Substitutions in a minibinder against an Mrr domain endonuclease

The site posed a problem of mixed chemistry: a binder had to cover aromatic and aliphatic side chains spread over helices, strands and loops while accommodating the charged and polar groups among them. The target was a type IV restriction endonuclease Mrr domain-containing protein from Enterobacteriaceae, and the binder was a helical protein of 87 residues. All structures and binding effects here were computed, and none was measured.

Target sequence: MGRNDLLIRTFLKGAFRLKGEQIDGSFLLNNETYLVEAKWHSTKTGNADLHAFHGKLDQKISWARGVFISWAGFTKSGLDAWGRGKKVICVSGYDLVLMLKNNISFRMLMEEKIRRAAETGNLYIKIDEIYPNISK

Starting binder, the first running best: MSKKETKKERKDILDKMINKVYESVSRKLSRAVSSGESSEDEIVDLALLFLLLYSMRKHVEKVVDDDDDTLDIQIELLDLLADYLER

Here is the predicted structure of the unmutated complex.
Amino acid sequence: MGRNDLLIRTFLKGAFRLKGEQIDGSFLLNNETYLVEAKWHSTKTGNADLHAFHGKLDQKISWARGVFISWAGFTKSGLDAWGRGKKVICVSGYDLVLMLKNNISFRMLMEEKIRRAAETGNLYIKIDEIYPNISK
Amino acid sequence: MSKKETKKERKDILDKMINKVYESVSRKLSRAVSSGESSEDEIVDLALLFLLLYSMRKHVEKVVDDDDDTLDIQIELLDLLADYLER
């Protein structure tokens, strides 16, 4: 099996689509699996999108966690509806651009977002709220 | 050109950038996995970048009418990724 096949098996849609679900991928972080959905549209992700993703997670495994990556970010109403006790961490294009500009590892960013979500219920704490002195 | 390339021209630039960066991430990820010397953090970062690029490529293939701001930001992200990967 070639290297590209290993990558596809581990992280890409082929394996996930065979299970009948539309999850864009997954990754391991601190021995936990995160299922990923990404939207690259210019409109913010709202209640309907987050609700649908939450439903996909529940069909997989009740303890599965998710990361929703939305290029345009998230509406306040969507975040308010899915803030408490939910298993989805929100990441925006704003987060990604600043992460790369400031040489911040994805692992560190995700760990801080997860910790803040657990402590406050805020599923979308932004990178500049975690690192207030970053270059923008 | 006036102040910016047309949407078609920017999308062509985006497609070429995505393919170039995708190939670079794929090579780095393959080497990191096969060497056994890369940290989990490095592998996770590369795997996420690969997933993002795969998702972006699918989006660009299907969406014709992204607004100018979305295209500009996507190009900026790909520039940042290219710089990151050349280290």

Each step altered the running best and was compared with it. Residues belong to the binder unless marked as the target's.

Step 1 changed S to K at position 30, S to E at 34, L to I at 51 and M to L at 56. Neither serine had a steady contact, L51 grazed target F11 and L12, and M56 lay against target W40. Predicted binding was about unchanged, and the start was retained. In a shifted pose, I51 met target V36 and L56 stayed on target W40, suggesting that these hydrophobic exchanges were tolerated.

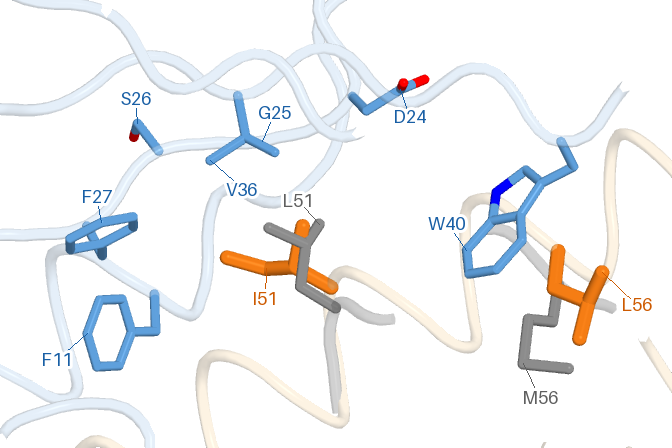
L to I at 51 and M to L at 56 near target F11, V36 and W40, with old side chains gray, new ones orange and target residues blue. In every panel, a dashed line is a polar contact in that particular model; some don't hold up in repeat predictions, and the text doesn't count them.

Step 2 changed Y to F at position 22, V to D at 44, A to F at 47 and S to V at 55. V44 brushed target F106, S55 hydrogen-bonded to target W40, and the others lacked steady contacts. The variant was a far poorer predicted binder, with no reliable pose. Losing the serine hydroxyl and placing a charge beside an aromatic ring were plausible costs.

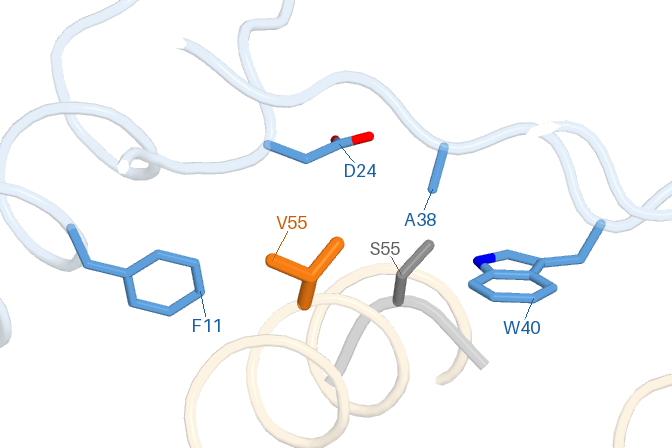
S to V at 55 near target D24 and W40.

Step 3 changed L to V at position 29, which had no steady contact, and M to V at 56, which rested on target W40. The pair was expected to hurt. No trustworthy complex emerged; valine, short and poorly suited to helices, may have weakened either packing or the fold.

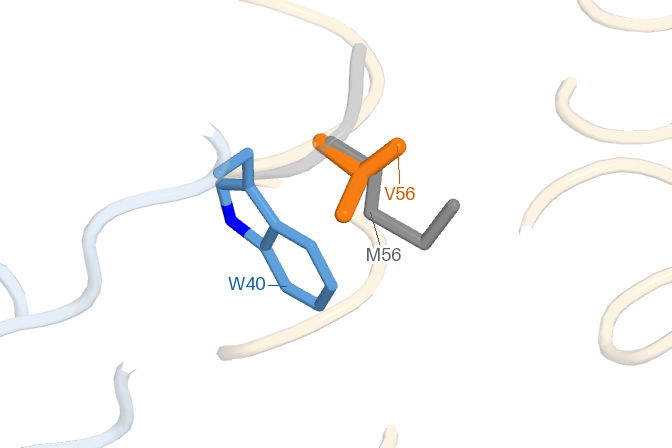
M to V at 56, overlaid on the earlier pose, near target W40.

Step 4 changed E to D at position 40, then without a steady partner, and L to E at 77, which packed against target W71 and V97. This was predicted to weaken binding. The placement became uncertain, perhaps because a carboxylate was costly to bury in that hydrophobic patch.

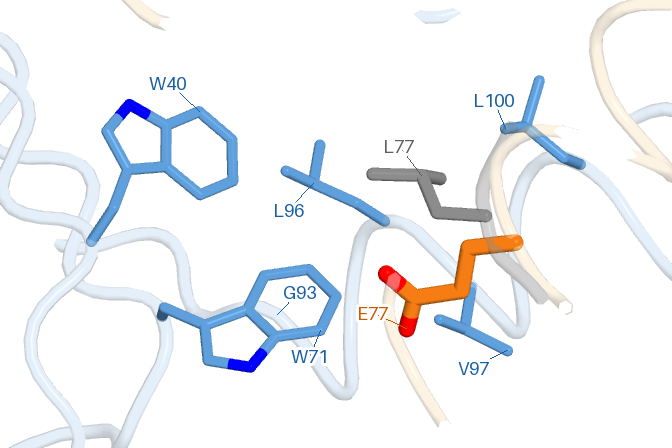
L to E at 77, overlaid on the earlier pose, near target W71 and V97.

Step 5 changed L to F at position 29, L to E at 48, K to A at 58 and Y to D at 84. L48 lay on target F106, Y84 skimmed target N103, and the others had no lasting contacts. Predicted binding weakened sharply. Without a dependable pose, the charge at 48 was only one suspect.

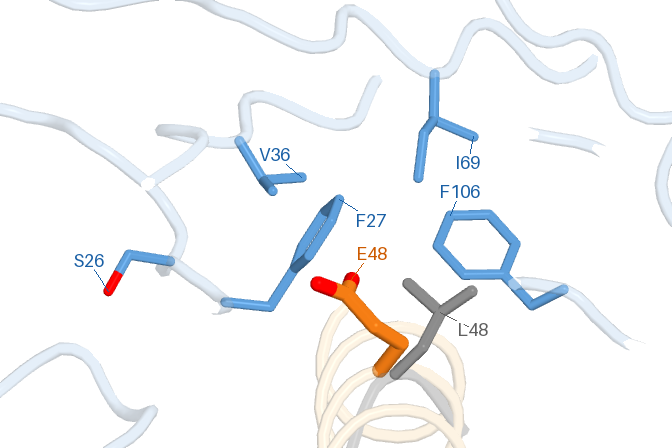
L to E at 48, overlaid on the earlier pose, near target F27 and F106.

Step 6 changed L to Y at positions 48 and 52, M to H at 56 and E to S at 76. L48 touched target F106, L52 and M56 touched target W40, and E76 had no steady partner. The set was expected to hurt greatly. The binder found no convincing position, possibly because the new rings crowded the second helix's binding face.

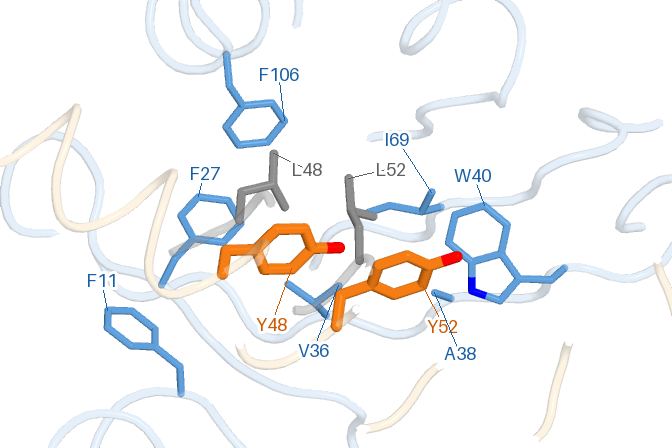
L to Y at 48 and 52, overlaid on the earlier pose, near target W40 and F106.

Step 7 changed V to L at position 44, D to E at 66, Q to L at 74 and L to F at 77. V44 grazed target F106, D66 had no steady contact, Q74 met target W71, and L77 met target W71 and V97. The result was a much better predicted binder and became the running best. The pose shifted: L44 reached target F27, F106 and R107, L74 lay on target W40, and F77 nestled among target W40, W71, L96, V97 and L100. E66 made no steady contact. Fuller hydrophobic packing probably explained the gain, though no substitution was tested alone.

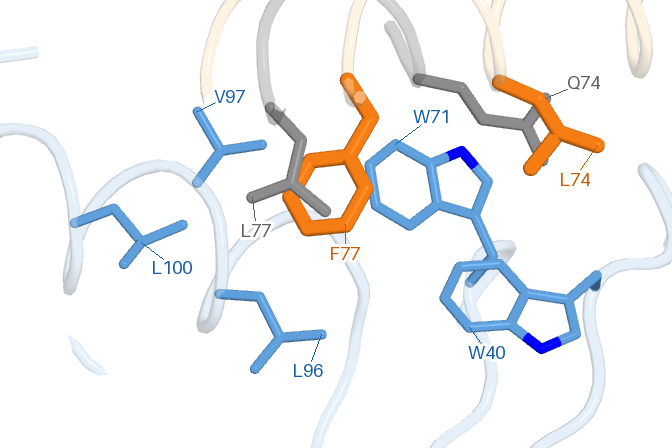
L to F at 77 and Q to L at 74 near target W40, W71 and L100.

Step 8 changed L to Q at position 51, L to S at 52, Y to W at 54 and T to M at 70. L51 covered target F11, D24, G25 and V36, and L52 covered target W40, I69 and L96. Y54 brushed target L12, while T70 hydrogen-bonded to the target's S42 backbone. Binding was predicted to be far weaker. No reliable pose remained, perhaps because polar groups had entered the hydrophobic center.

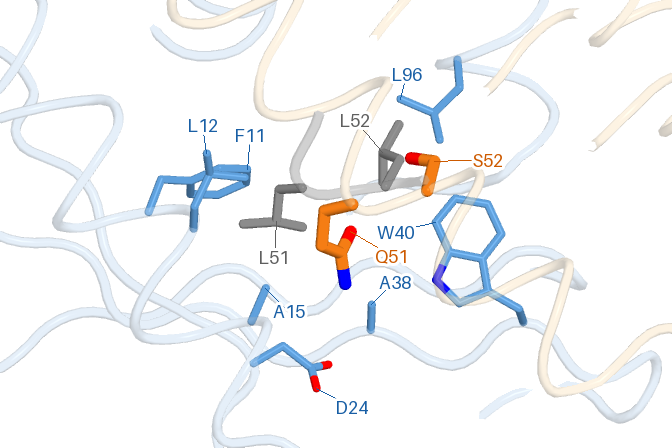
L to Q at 51 and L to S at 52 near target F11 and W40.

Step 9 changed D to W at position 41, S to N at 55, M to S at 56 and L to F at 74. D41 touched target S105 and formed a salt bridge with target R107; the others contacted target W40, S55 through a hydrogen bond. The combination was expected to hurt badly. Its pose was unresolved, and removing the salt bridge was one possible cause.

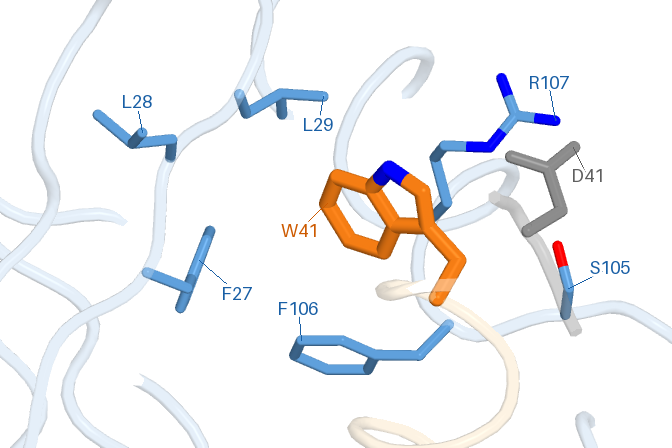
D to W at 41 near target S105 and R107.

Step 10 changed D to E at position 41, D to Q at 45, F to L at 50 and L to R at 81. D41 paired with target R107, and D45 touched target S105 and hydrogen-bonded to the target's F106 backbone. F50 lay on target I8, and L81 grazed target L100. A much poorer predicted binder resulted, without a credible pose. The polar contacts may have depended on aspartate's short reach.

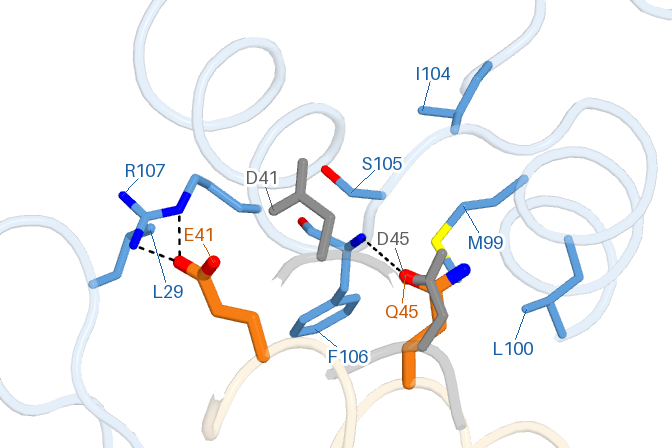
D to Q at 45 and D to E at 41 near target F106 and R107.

Step 11 changed S to A at position 34, A to V at 47, M to I at 56 and F to Y at 77. S34 had no steady partner, A47 touched target F11, M56 touched target W40, and F77 filled the patch around target L96. Predicted binding fell steeply. No firm pose was found; a buried hydroxyl or β-branched residues in the helix could have been responsible.

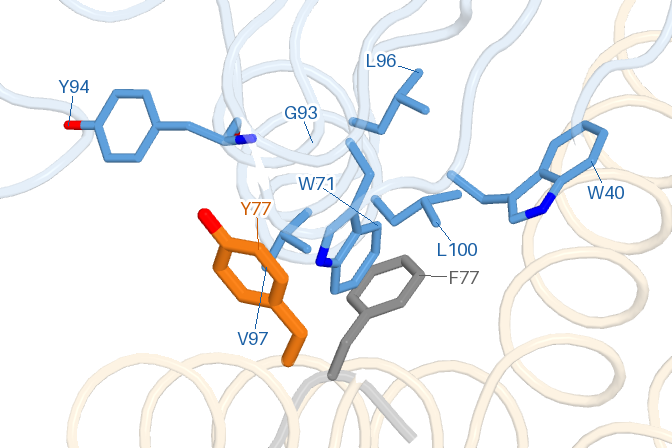
F to Y at 77 near target W71, L96 and V97.

Step 12 changed F to D at position 50, M to F at 56, K to I at 62 and L to Q at 81. F50 met target I8, M56 met target W40, L81 skimmed target L100, and K62 lacked steady contacts. These were predicted to weaken binding greatly. The complex was poorly defined, possibly through lost hydrophobic cover at 50 and 81.

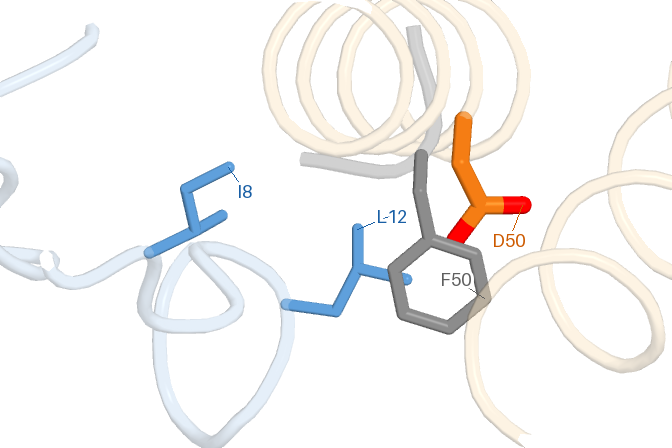
F to D at 50 near target I8 and L12.

Step 13 changed A to E at position 47, which touched target F11, and I to E at 73, which touched target W71. The pair was expected to help and was carried forward. Both glutamates kept those contacts, and E73 added a hydrogen bond to target W71. V63 and L74 gained packing on target W40 and W71 respectively, while H59 left target H41 and F77 left target W40. Glutamate may have suited these positions by packing with its methylenes while leaving its charge exposed.

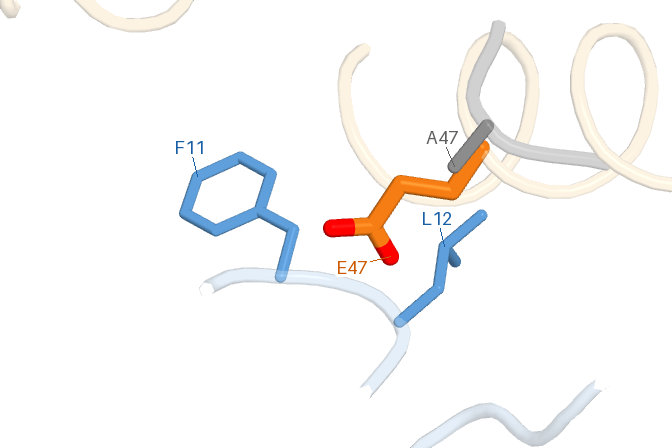
A to E at 47 near target F11 and L12.

Step 14 changed L to M at position 44, which lay among target F27, F106 and R107, and D to Y at 45, which hydrogen-bonded to the target's F106 backbone. The variant was a poorer predicted binder. M44 additionally reached target L29, and Y45 packed against target M99, L100 and F106. The extra packing apparently did not repay the lost hydrogen bond.

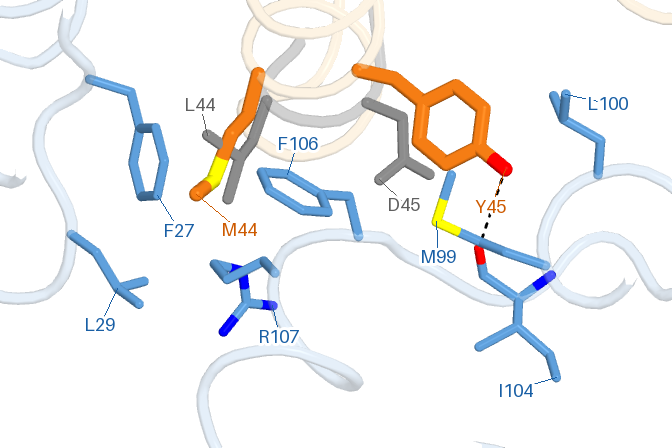
L to M at 44 and D to Y at 45 near target F27, L100 and F106.

Step 15 changed E to R at position 47, M to W at 56, L to Y at 74 and F to R at 77. E47 touched target F11, M56 and L74 touched target W40, and L74 and F77 touched target W71, with F77 also covering target L96, V97 and L100. The set was expected to hurt severely. In a shifted pose, R47 met target L12, W56 stayed on target W40, Y74 lost steady contact, and R77 retained only target W71. Uncovering the hydrophobic patch probably contributed, as may the loss of K58's salt bridge to target D24.

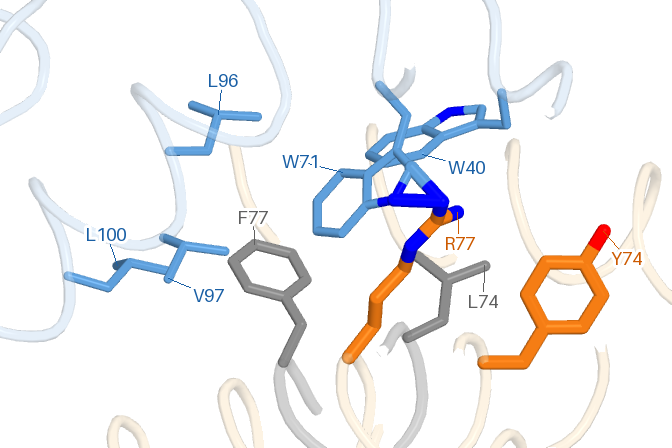
F to R at 77 and L to Y at 74 near target W40, W71 and L96.

Step 16 changed L to V at position 51, which rested on target G25, S26 and V36, and E to V at 73, which hydrogen-bonded to target W71. Weaker binding was predicted. V51 met target F11, D24, G25 and V36, while V73 still packed on target W71 but could not hydrogen-bond to it, a plausible source of the loss.

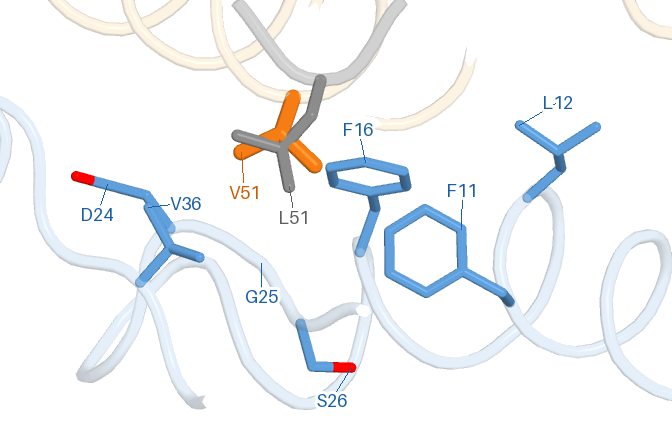
L to V at 51 near target F11, G25 and V36.

Step 17 changed Y to D at position 54, K to L at 58, E to N at 66 and L to R at 74. Y54 touched target A15, K58 paired with target D24, E66 by now hydrogen-bonded to target S42, and L74 lay against target W40 and W71. This was a far poorer predicted binder. R74 hydrogen-bonded to the target's W40 backbone and touched target W71, but the other new residues made no steady contact, which likely outweighed that bond.

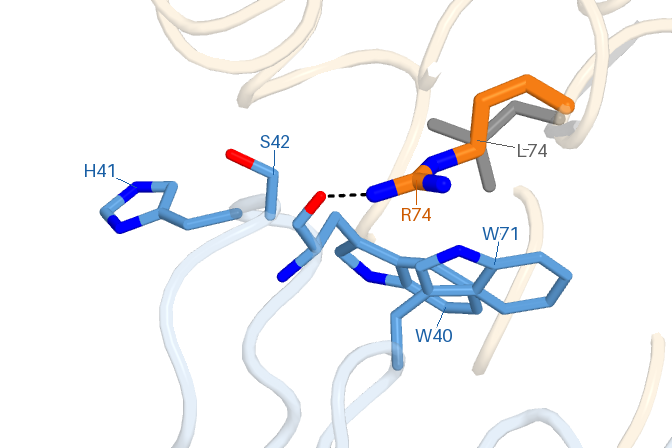
L to R at 74 near target W40 and W71.

Step 18 changed L to A at position 52, which packed on target W40, I69 and L96, and L to F at 74, which packed on target W40 and W71. Little change in binding was expected, and the running best stayed. A52 kept only target W40, while F74 held both tryptophans. The larger ring may have offset the smaller alanine.

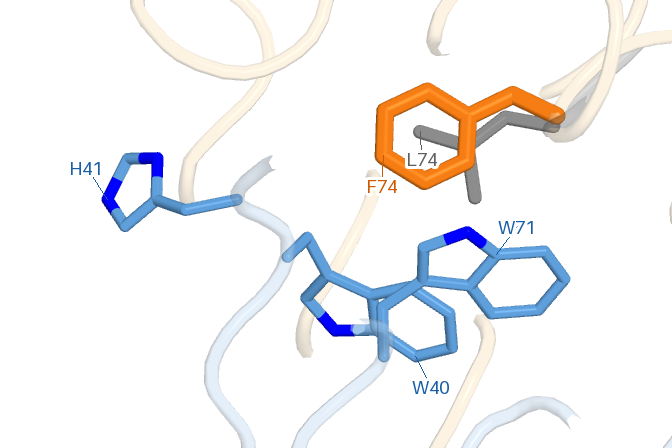
L to F at 74 near target W40 and W71.

The overall best came from step 13 and was a far better predicted binder than the start, with a confidently modelled interface. It carried L44, E66, L74 and F77 from step 7, plus E47 and E73.

Final binder: MSKKETKKERKDILDKMINKVYESVSRKLSRAVSSGESSEDEILDLELLFLLLYSMRKHVEKVVDEDDDTLDELIEFLDLLADYLER

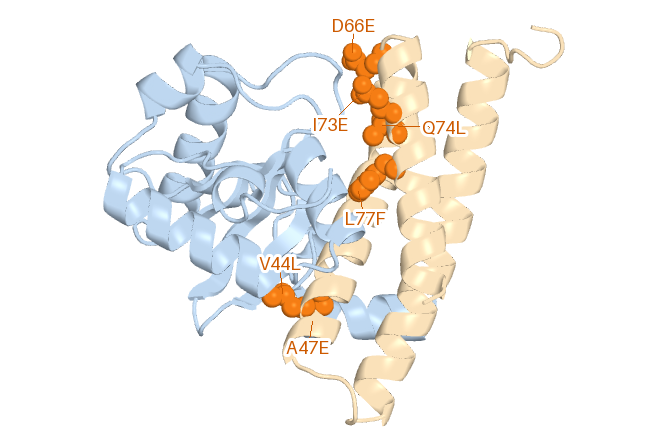
The final complex, with the target pale blue, the binder pale orange and side chains that differ from the start as orange spheres.

The predictions favored a hydrophobic center: leucines at 44 and 48 against target F106, L51 over the target's strands, and L52, M56 and leucine or phenylalanine at 74 around target W40. They favored phenylalanine at 77, among target W71, L96, V97 and L100. Around this center they favored matched polar groups: D41 for target R107, D45 for the target's F106 backbone, S55 for target D24 and W40, K58 for target D24, E66 for target S42 and E73 for target W71. Variants with charge at 48, 50, 74 or 77, or with polar contacts traded for bulk, were disfavored. Because substitutions always came in groups, each single-position preference remained an inference.